The binder covers a patch of a bacterial NTPase where several strands run between an exposed loop and a helix. An isoleucine and a phenylalanine give this surface a nonpolar center, and charged and polar side chains surround it.

Target sequence: MKSVNILLTGNPGVGKTTLIQKIIAQINQPAIGFYTVEIRQGRNRVGFEIVTLDGQRGILAHQDFHSSFRVGKYGVNLIDLENIGVVALQKGLQSDSLIVVDEIGKMELFSQKFQKVIWMILDSSNPFLATVTKRPNSVATRIKARKDVQLYEITKSNRNEMVERIVAEICSNKPI

Starting minibinder, 67 residues: MPLTPEERAAARERLEQVIRIFRKIRREGKGEEALRAFRSYFRSQAARYRRKGEPELVALLERALRE

The two are predicted to dock like this:
């Protein structure tokens, strides 16, 4: 039985997270995973949270968080990513759920546990919906190059039409 | 599963960092949206560690919420 692996890429700020949330809202099946939310202090973006689809929260990164893993001004909290984000994905692999990841990005890819679980999801029969960084990254490039990955580039001009198309692809590929 | 001692120590160090950040934002007095995010985080983490049987980590988080 074949699986569906749908990955969305596009320029920062194009609305990939909003698109994923709209798709999840229209799917009539269980979903598990996580998305990221900016932490703001006034107009300044100071960090990022992980929020699982069932409401657990982690701090993914913050400008004042001390870590040997950094992206720009942000120190990355791999412990929360692994204990909350990766654990949610592992639970998804134990079920028939749609697995959702926002984002397969530079911060997340510092984690070897995250990389491992993503490869397991891609090889699994679970439907998979994820955003993936457009920025250069060797692991992200290998993921995008898989023959069993359907990669969509999201633009301002196509993002509205993509919701219905992707919902239809996920629903038509649902196991009996 | 209970945390190993190494896992517990790493969790405590991480939580203490996040609590220090929260205290800094509160002292600055300009980050109410960020403070709400950290309080939601502390509540979420306390519930998680309560389920894991980690009372010292729960107490640390609950103290931060009372501040």
């Amino acid at each position: 039985m074949k699986s569906v692996n749908i990955l969305l890429t596009g320029n920062p700020g194009v609305g990939k997270t909003t698109l994923i949330q709209k798709i999840i809202a229209q799917i009539n099946q269980p979903a598990i995973g996580f998305y990221t939310v900016e932490i703001r202090q006034g107009r300044n973006r100071v960090g990022f949270e992980i929020v699982t689809l069932d409401g657990q929260r982690g701090i993914l990164a913050h400008q004042d968080f001390h870590s040997s893993f950094r992206v720009g001004k942000y120190g990355v909290n791999l412990i929360d990513l692994e204990n909350i984000g990766v654990v949610a994905l592992q639970k998804g692999l134990q079920s028939d759920s749609l697995i959702v990841v926002d984002e397969i990005g530079k911060m997340e890819l510092f984690s070897q546990k995250f990389q491992k679980v993503i490869w397991m999801i891609l090889d699994s029969s679970n439907p998979f919906l994820a955003t993936v960084t457009k920025r250069p990254n060797s692991v992200a490039t290998r993921i995008k190059a898989r023959k069993d990955v359907q990669l969509y580039e999201i633009t301002k001009s196509n993002r509205n039409e993509m919701v219905e198309r992707i919902v239809a692809e996920i629903c038509s590929n649902k196991p009996i | 599963m209970p945390l190993t001692p190494e896992e517990r120590a790493a969790a405590r160090e991480r939580l203490e960092q996040v609590i220090r950040i929260f205290r800094k934002i509160r002292r600055e007095g300009k980050g109410e949206e960020a403070l709400r995010a950290f309080r939601s985080y502390f509540r979420s983490q306390a519930a998680r560690y309560r389920r894991k049987g980690e009372p010292e980590l729960v107490a640390l988080l609950e103290r931060a919420l009372r501040e």

All structures and changes in binding described here are computational predictions, not laboratory measurements.

Two binder helices form the interface. On helix 1, Arg14, Gln17, Val18 and Ile21 gather around target Phe65. On helix 2, Phe38 and Tyr41 rest against target Ile59, while Ser44 and Gln45 hydrogen bond to the backbone of target Arg57. Each trial is made from, and compared with, the parent sequence, meaning the best design up to that point.

Trial 1 makes the change Q17Y, which is predicted to be strongly deleterious. Binder Gln17 lies against target Phe65 and His66 and hydrogen bonds to the His66 backbone. With tyrosine there, the binder cannot be placed reliably. The likely reason is that a slender amide suits this loop, whereas a bulky ring cannot offer the same hydrogen bond geometry.

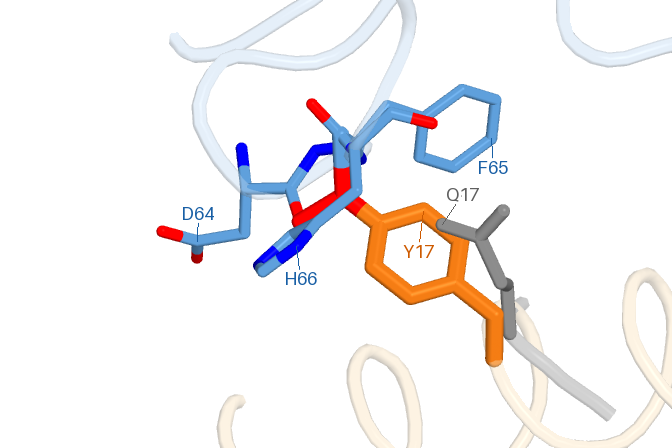
Q17Y beside target Asp64, Phe65 and His66, with the old side chain in gray, the new one in orange and target residues in blue. Each close-up shows one of several predicted models, with close polar atoms joined by dashes; the discussion ignores those that don't recur across predictions.

Trial 2, E28K, ranks far lower than the parent sequence. Glu28, at the end of binder helix 1, hydrogen bonds to target Gln41, which the lysine only grazes. A backbone hydrogen bond appears between binder Ala34 and target Arg40 but does not compensate. The position may need a hydrogen bond acceptor, which lysine cannot supply.

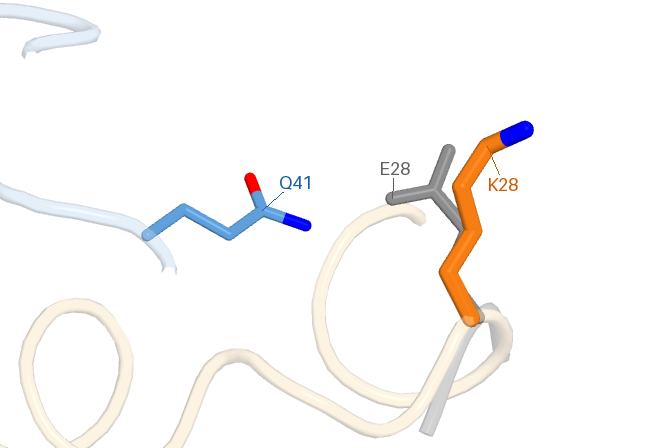
E28K next to target Gln41.

Trial 3 combines K30G and S40R and is predicted to improve binding. Binder position 30, in the loop between the helices, has little target contact before or after. On helix 2, the new Arg40 lies against target Arg57, as the serine does, and adds a salt bridge to target Glu49. That bridge plausibly outweighs the closeness of the two positive charges, although this trial does not separate the changes. Both are carried forward.

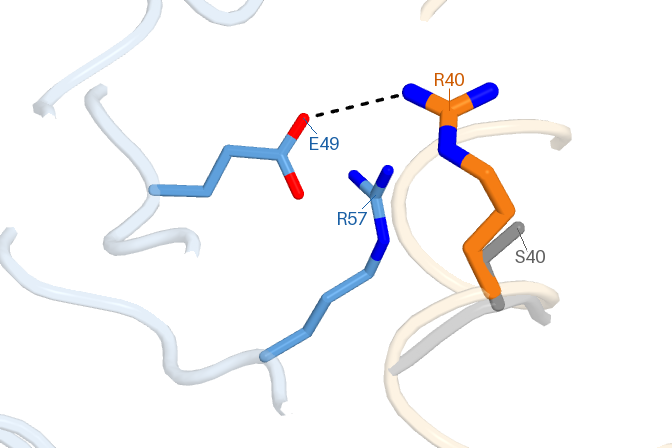
S40R with target Glu49 and Arg57.

Trial 4 introduces I25T, and predicted binding is stronger. Ile25 on binder helix 1 presses against target Gln41, while the smaller, polar threonine hardly reaches it. Binder Phe38 also loses contact with target His62. These losses do not explain the gain. Thr25 joins the parent sequence.

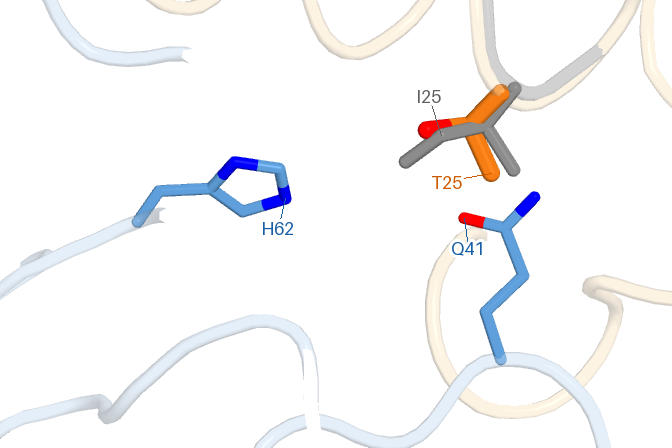
I25T near target Gln41 and His62.

Trial 5, with I21R, T25A and R40S, is predicted to impair binding severely. No dependable bound arrangement emerges. In the parent sequence, binder Ile21 nestles among target His62, Asp64 and Phe65, a niche that may not accept a long, charged arginine. Binder Thr25 is peripheral, but serine at 40 gives up the salt bridge to target Glu49, so there is more than one possible cause.

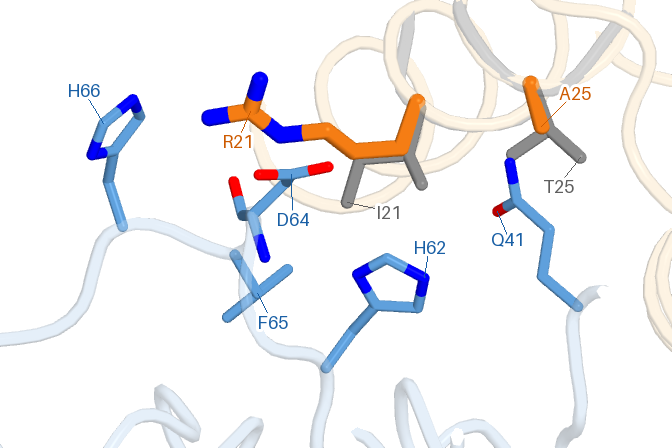
I21R and T25A, overlaid on the parent pose, with target Gln41, His62, Asp64, Phe65 and His66.

In trial 6, I21A, Y41D and R51H together rank far lower, and the binder's placement is uncertain. Binder Tyr41 normally spans target Arg57, Gly58 and Ile59 and hydrogen bonds to target Asp80. Aspartate would remove that cover and put one negative charge near another, while alanine at 21 would leave less surface against target Phe65. Binder Arg51 only brushes target Gln56 and seems a less likely cause.

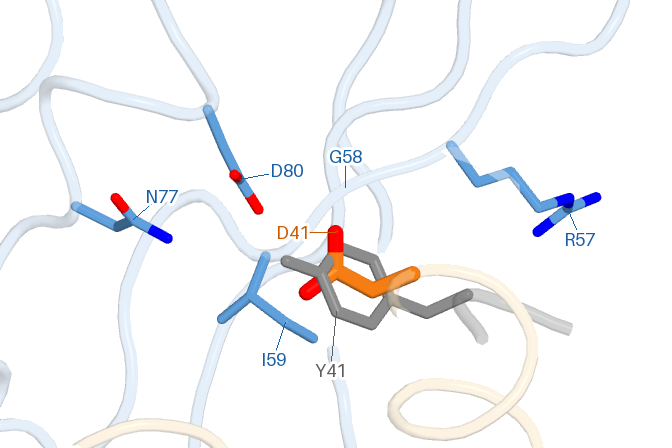
Y41D among target Arg57, Gly58, Ile59, Asn77 and Asp80.

Trial 7 makes G31A, Q45H and R48G, and predicted binding is much weaker. Ala31 in the binder loop settles against target Gln41, and His45 keeps the hydrogen bond to the target Arg57 backbone while reaching target Ile84. However, Gly48 loses the arginine's light contacts. On helix 1, Arg14 packs less against target Asn77 and Asp80, and Val18 leaves target Phe65. The local gains may come at the cost of how the other helix sits.

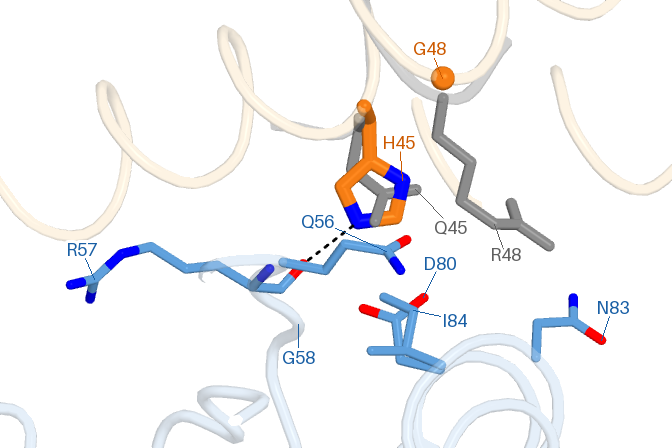
Q45H and R48G facing target Gln56, Arg57, Gly58, Asp80, Asn83 and Ile84.

Trial 8 brings E33Q, A34E and R40E to helix 2 and is predicted to diminish binding sharply. Binder Gln33 has no lasting contact, and Glu34 touches target Ile39 in place of the backbone hydrogen bond that the parent's Ala34 now makes with target Arg40. Binder Glu40 pairs with target Arg57 instead of Glu49. Binder Glu28 and Phe38 also lose their contacts with target Gln41 and Ile59, respectively. A new salt bridge is evidently not enough to offset the rest.

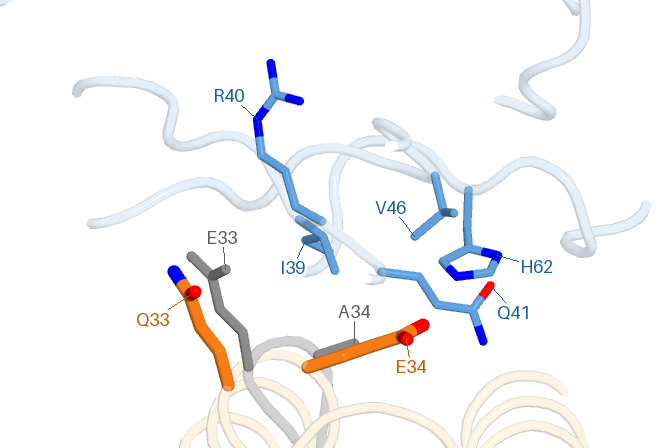
A34E and E33Q near target Ile39, Arg40, Gln41, Val46 and His62.

Trial 9, comprising R40D, Y41L and S44Q, is predicted to be highly deleterious. The modelled complex is too uncertain to read new contacts from. Aspartate at binder position 40 could repel target Glu49, leucine lacks the tyrosine hydroxyl that reaches target Asp80, and glutamine may be too long to reproduce the bond from Ser44 to the target Arg57 backbone.

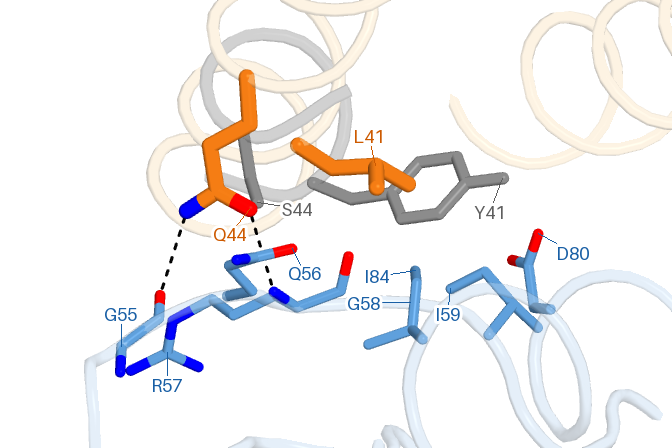
Y41L and S44Q along target Gly55 to Ile59, with Asp80 and Ile84.

With R14K, A34E and Y41F, trial 10 ranks far lower and yields no trustworthy binding mode. Binder Arg14 lies across target Phe65, Asn77 and Ile79 and forms a salt bridge with Asp80. Lysine preserves its charge but not its shape. Phenylalanine at 41 keeps the ring but cannot hydrogen bond to target Asp80. Since A34E also appears in trial 8, the loss cannot be assigned to either conservative change.

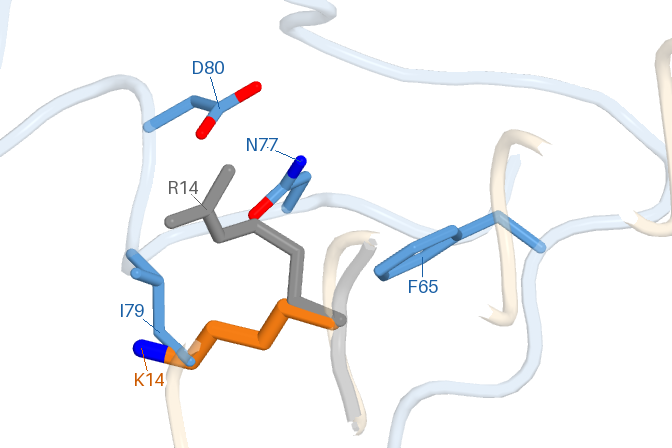
R14K, overlaid on the parent pose, with target Phe65, Asn77, Ile79 and Asp80.

Trial 11 tests R40Y alone, and predicted binding is much weaker. The tyrosine still leans on target Arg57, but the salt bridge to target Glu49 is gone. Binder Glu28 also releases target Gln41, and Phe38 releases target Ile59. This single change suggests that contact with Arg57 is insufficient, and that pairing with Glu49 helps seat the wider interface.

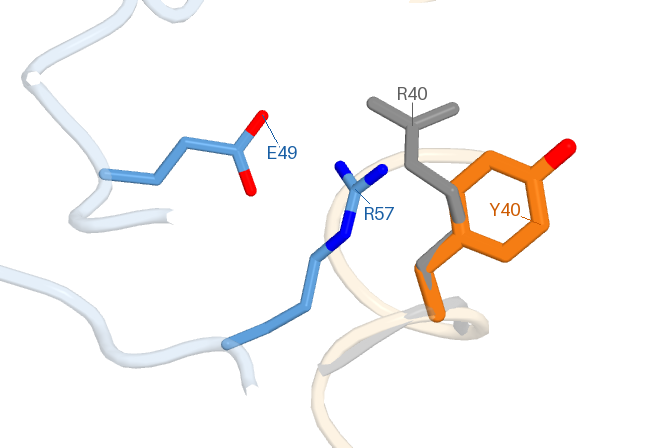
R40Y beside target Glu49 and Arg57.

Trial 12 combines K24R, A37E and S44I, which are predicted to impair binding greatly. The binder finds no well-defined position. Arginine could in principle keep the salt bridge from binder Lys24 to target Asp64. Glutamate at 37, though, would add negative charge near target Glu49, and isoleucine at 44 has no hydroxyl for the target Arg57 backbone. Any of the changes may contribute.

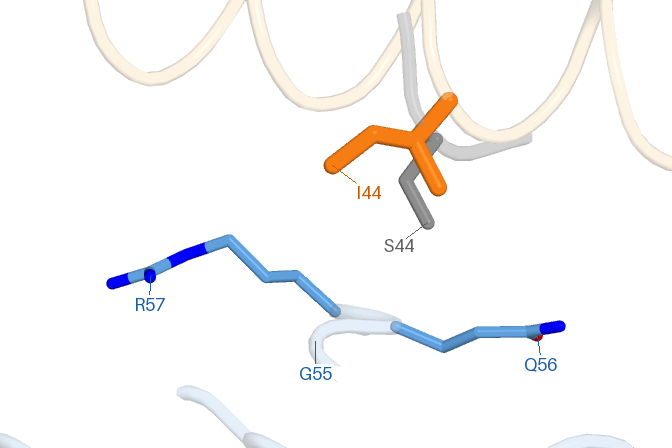
S44I with target Gly55, Gln56 and Arg57.

Trial 13, M1G, is predicted to be neutral. Neither methionine nor glycine at the binder's N terminus makes persistent contact with the target, which fits the result. The parent sequence stays as it is.

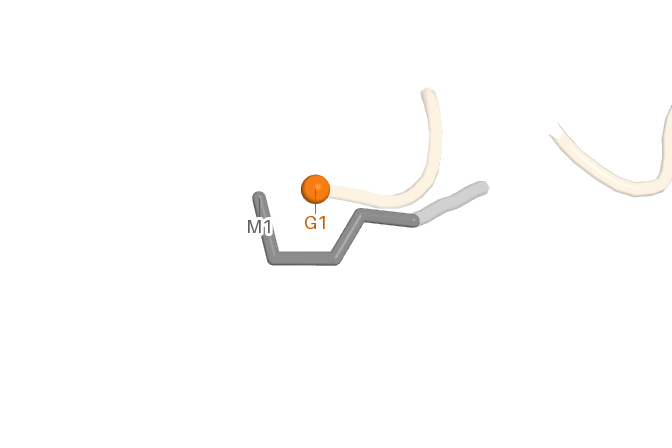
M1G, with no target residue near enough to draw.

In trial 14, I21H and F38I are predicted to diminish binding greatly, and the complex cannot be modelled with confidence. Both changes affect the nonpolar center. Histidine puts a polar ring where binder Ile21 meets the target loop around Phe65, and isoleucine may not reach target Ile59 as binder Phe38 does. Every replacement of Ile21 so far fares poorly, but always in company with other changes.

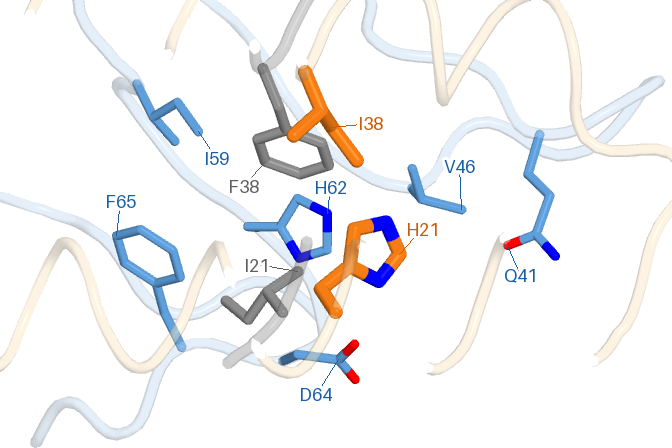
I21H and F38I among target Gln41, Val46, Ile59, His62, Asp64 and Phe65.

Trial 15 makes E33D, A34V and A37S and ranks far lower. These helix 2 residues touch the target lightly at most in the variant, and Val34 lacks the backbone hydrogen bond from Ala34 to target Arg40. Further along, binder Phe38 loses target Ile59 and binder Arg40 loses its bridge to target Glu49. All three new residues favor helices less than those they replace, so the start of helix 2 may shift.

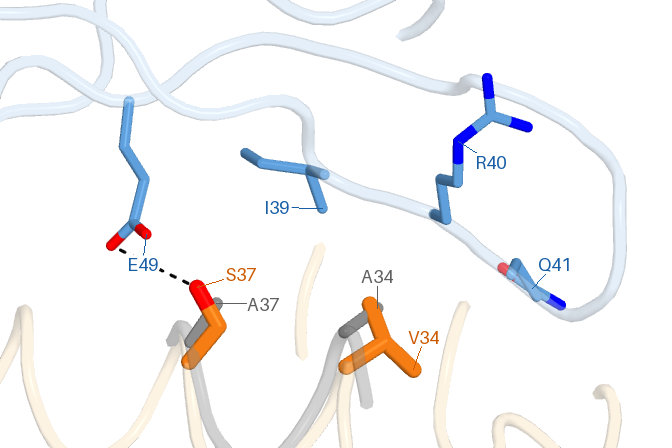
A34V and A37S opposite target Ile39, Arg40, Gln41 and Glu49.

Trial 16 pairs K24R with R40S and is predicted to be strongly deleterious. Binder Arg24 retains the salt bridge to target Asp64, though with less packing, while Ser40 touches target Arg57 without bridging to Glu49. Binder Glu28, Ala34 and Phe38 lose their contacts too. The resemblance to trial 11 points toward position 40, without clearing K24R.

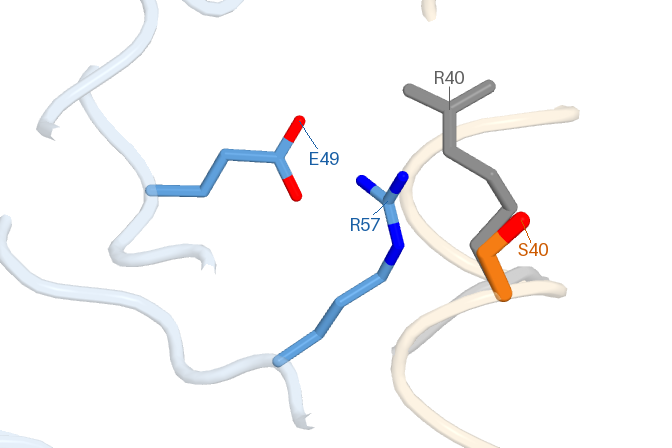
R40S next to target Glu49 and Arg57.

Trial 17, with M1G, E13A and R14M, is predicted to boost binding. Binder positions 1 and 13 stay off the target. Met14 gives up the salt bridge to target Asp80 yet still lies against Phe65, Asn77, Ile79 and Asp80, suggesting that this site needs packing more than charge. Binder Gln45 moves its hydrogen bond from the target Arg57 backbone to Asp80, and binder Arg48 settles against target Ile84. M1G alone is neutral, but the effects of E13A and R14M are not separated. All three enter the parent sequence.

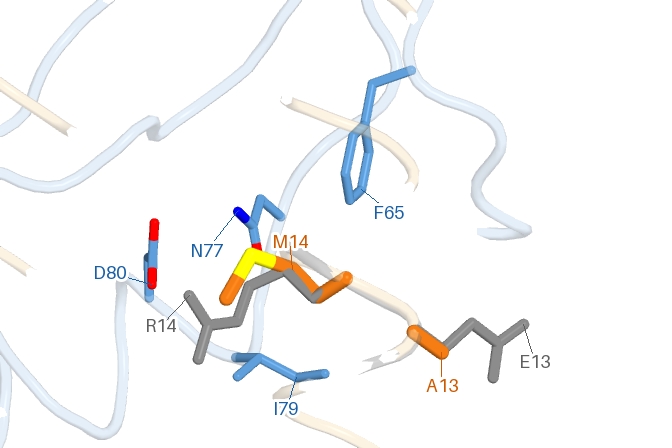
R14M and E13A with target Phe65, Asn77, Ile79 and Asp80.

Trial 18, V18I with G31A, ranks about level with the parent sequence. Ile18 on binder helix 1 keeps the valine's contact with target Phe65 and extends to Ile59, but binder Phe38 loses that same residue, so one contact may simply replace another. Ala31 in the binder loop only skims target Gly42. Neither change is kept.

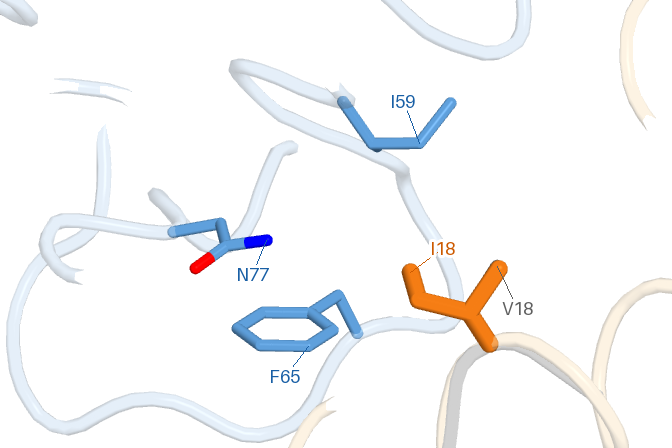
V18I beside target Ile59, Phe65 and Asn77.

The best design overall comes from trial 17 and carries M1G, E13A, R14M, I25T, K30G and S40R. It ranks far higher than the starting design, and its interface is predicted with confidence.

Final sequence: GPLTPEERAAARAMLEQVIRIFRKTRREGGGEEALRAFRRYFRSQAARYRRKGEPELVALLERALRE

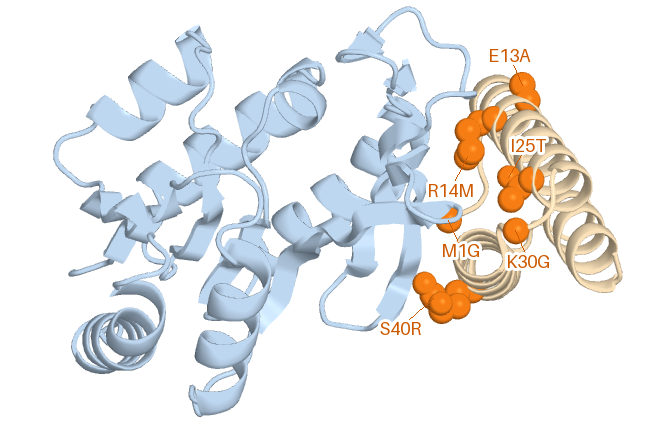
The whole final complex, with the target in pale blue, the binder in pale orange and side chains that differ from the start as orange spheres.

The predictions favor a binder that covers target Phe65 and Ile59 with nonpolar side chains: methionine at 14, valine or isoleucine at 18, isoleucine at 21 and aromatic rings at 38 and 41. Around that center, they favor polar groups matched to specific partners. Binder Gln17 and Ser44 bond to the target backbone at His66 and Arg57, respectively, Tyr41 and Gln45 share target Asp80, Lys24 pairs with target Asp64, Glu28 bonds to target Gln41, and Arg40 bridges to target Glu49. Single changes support Gln17, Glu28, Arg40 and threonine over isoleucine at 25. The other preferences, including alanine at 34 and 37, are inferred from contacts and combined changes. The predictions argue against a bulky ring at binder position 17, a positive charge at 28, any loss of arginine at 40, acidic residues on the target-facing side of helix 2, and smaller or more polar side chains at 21, 38 and 41.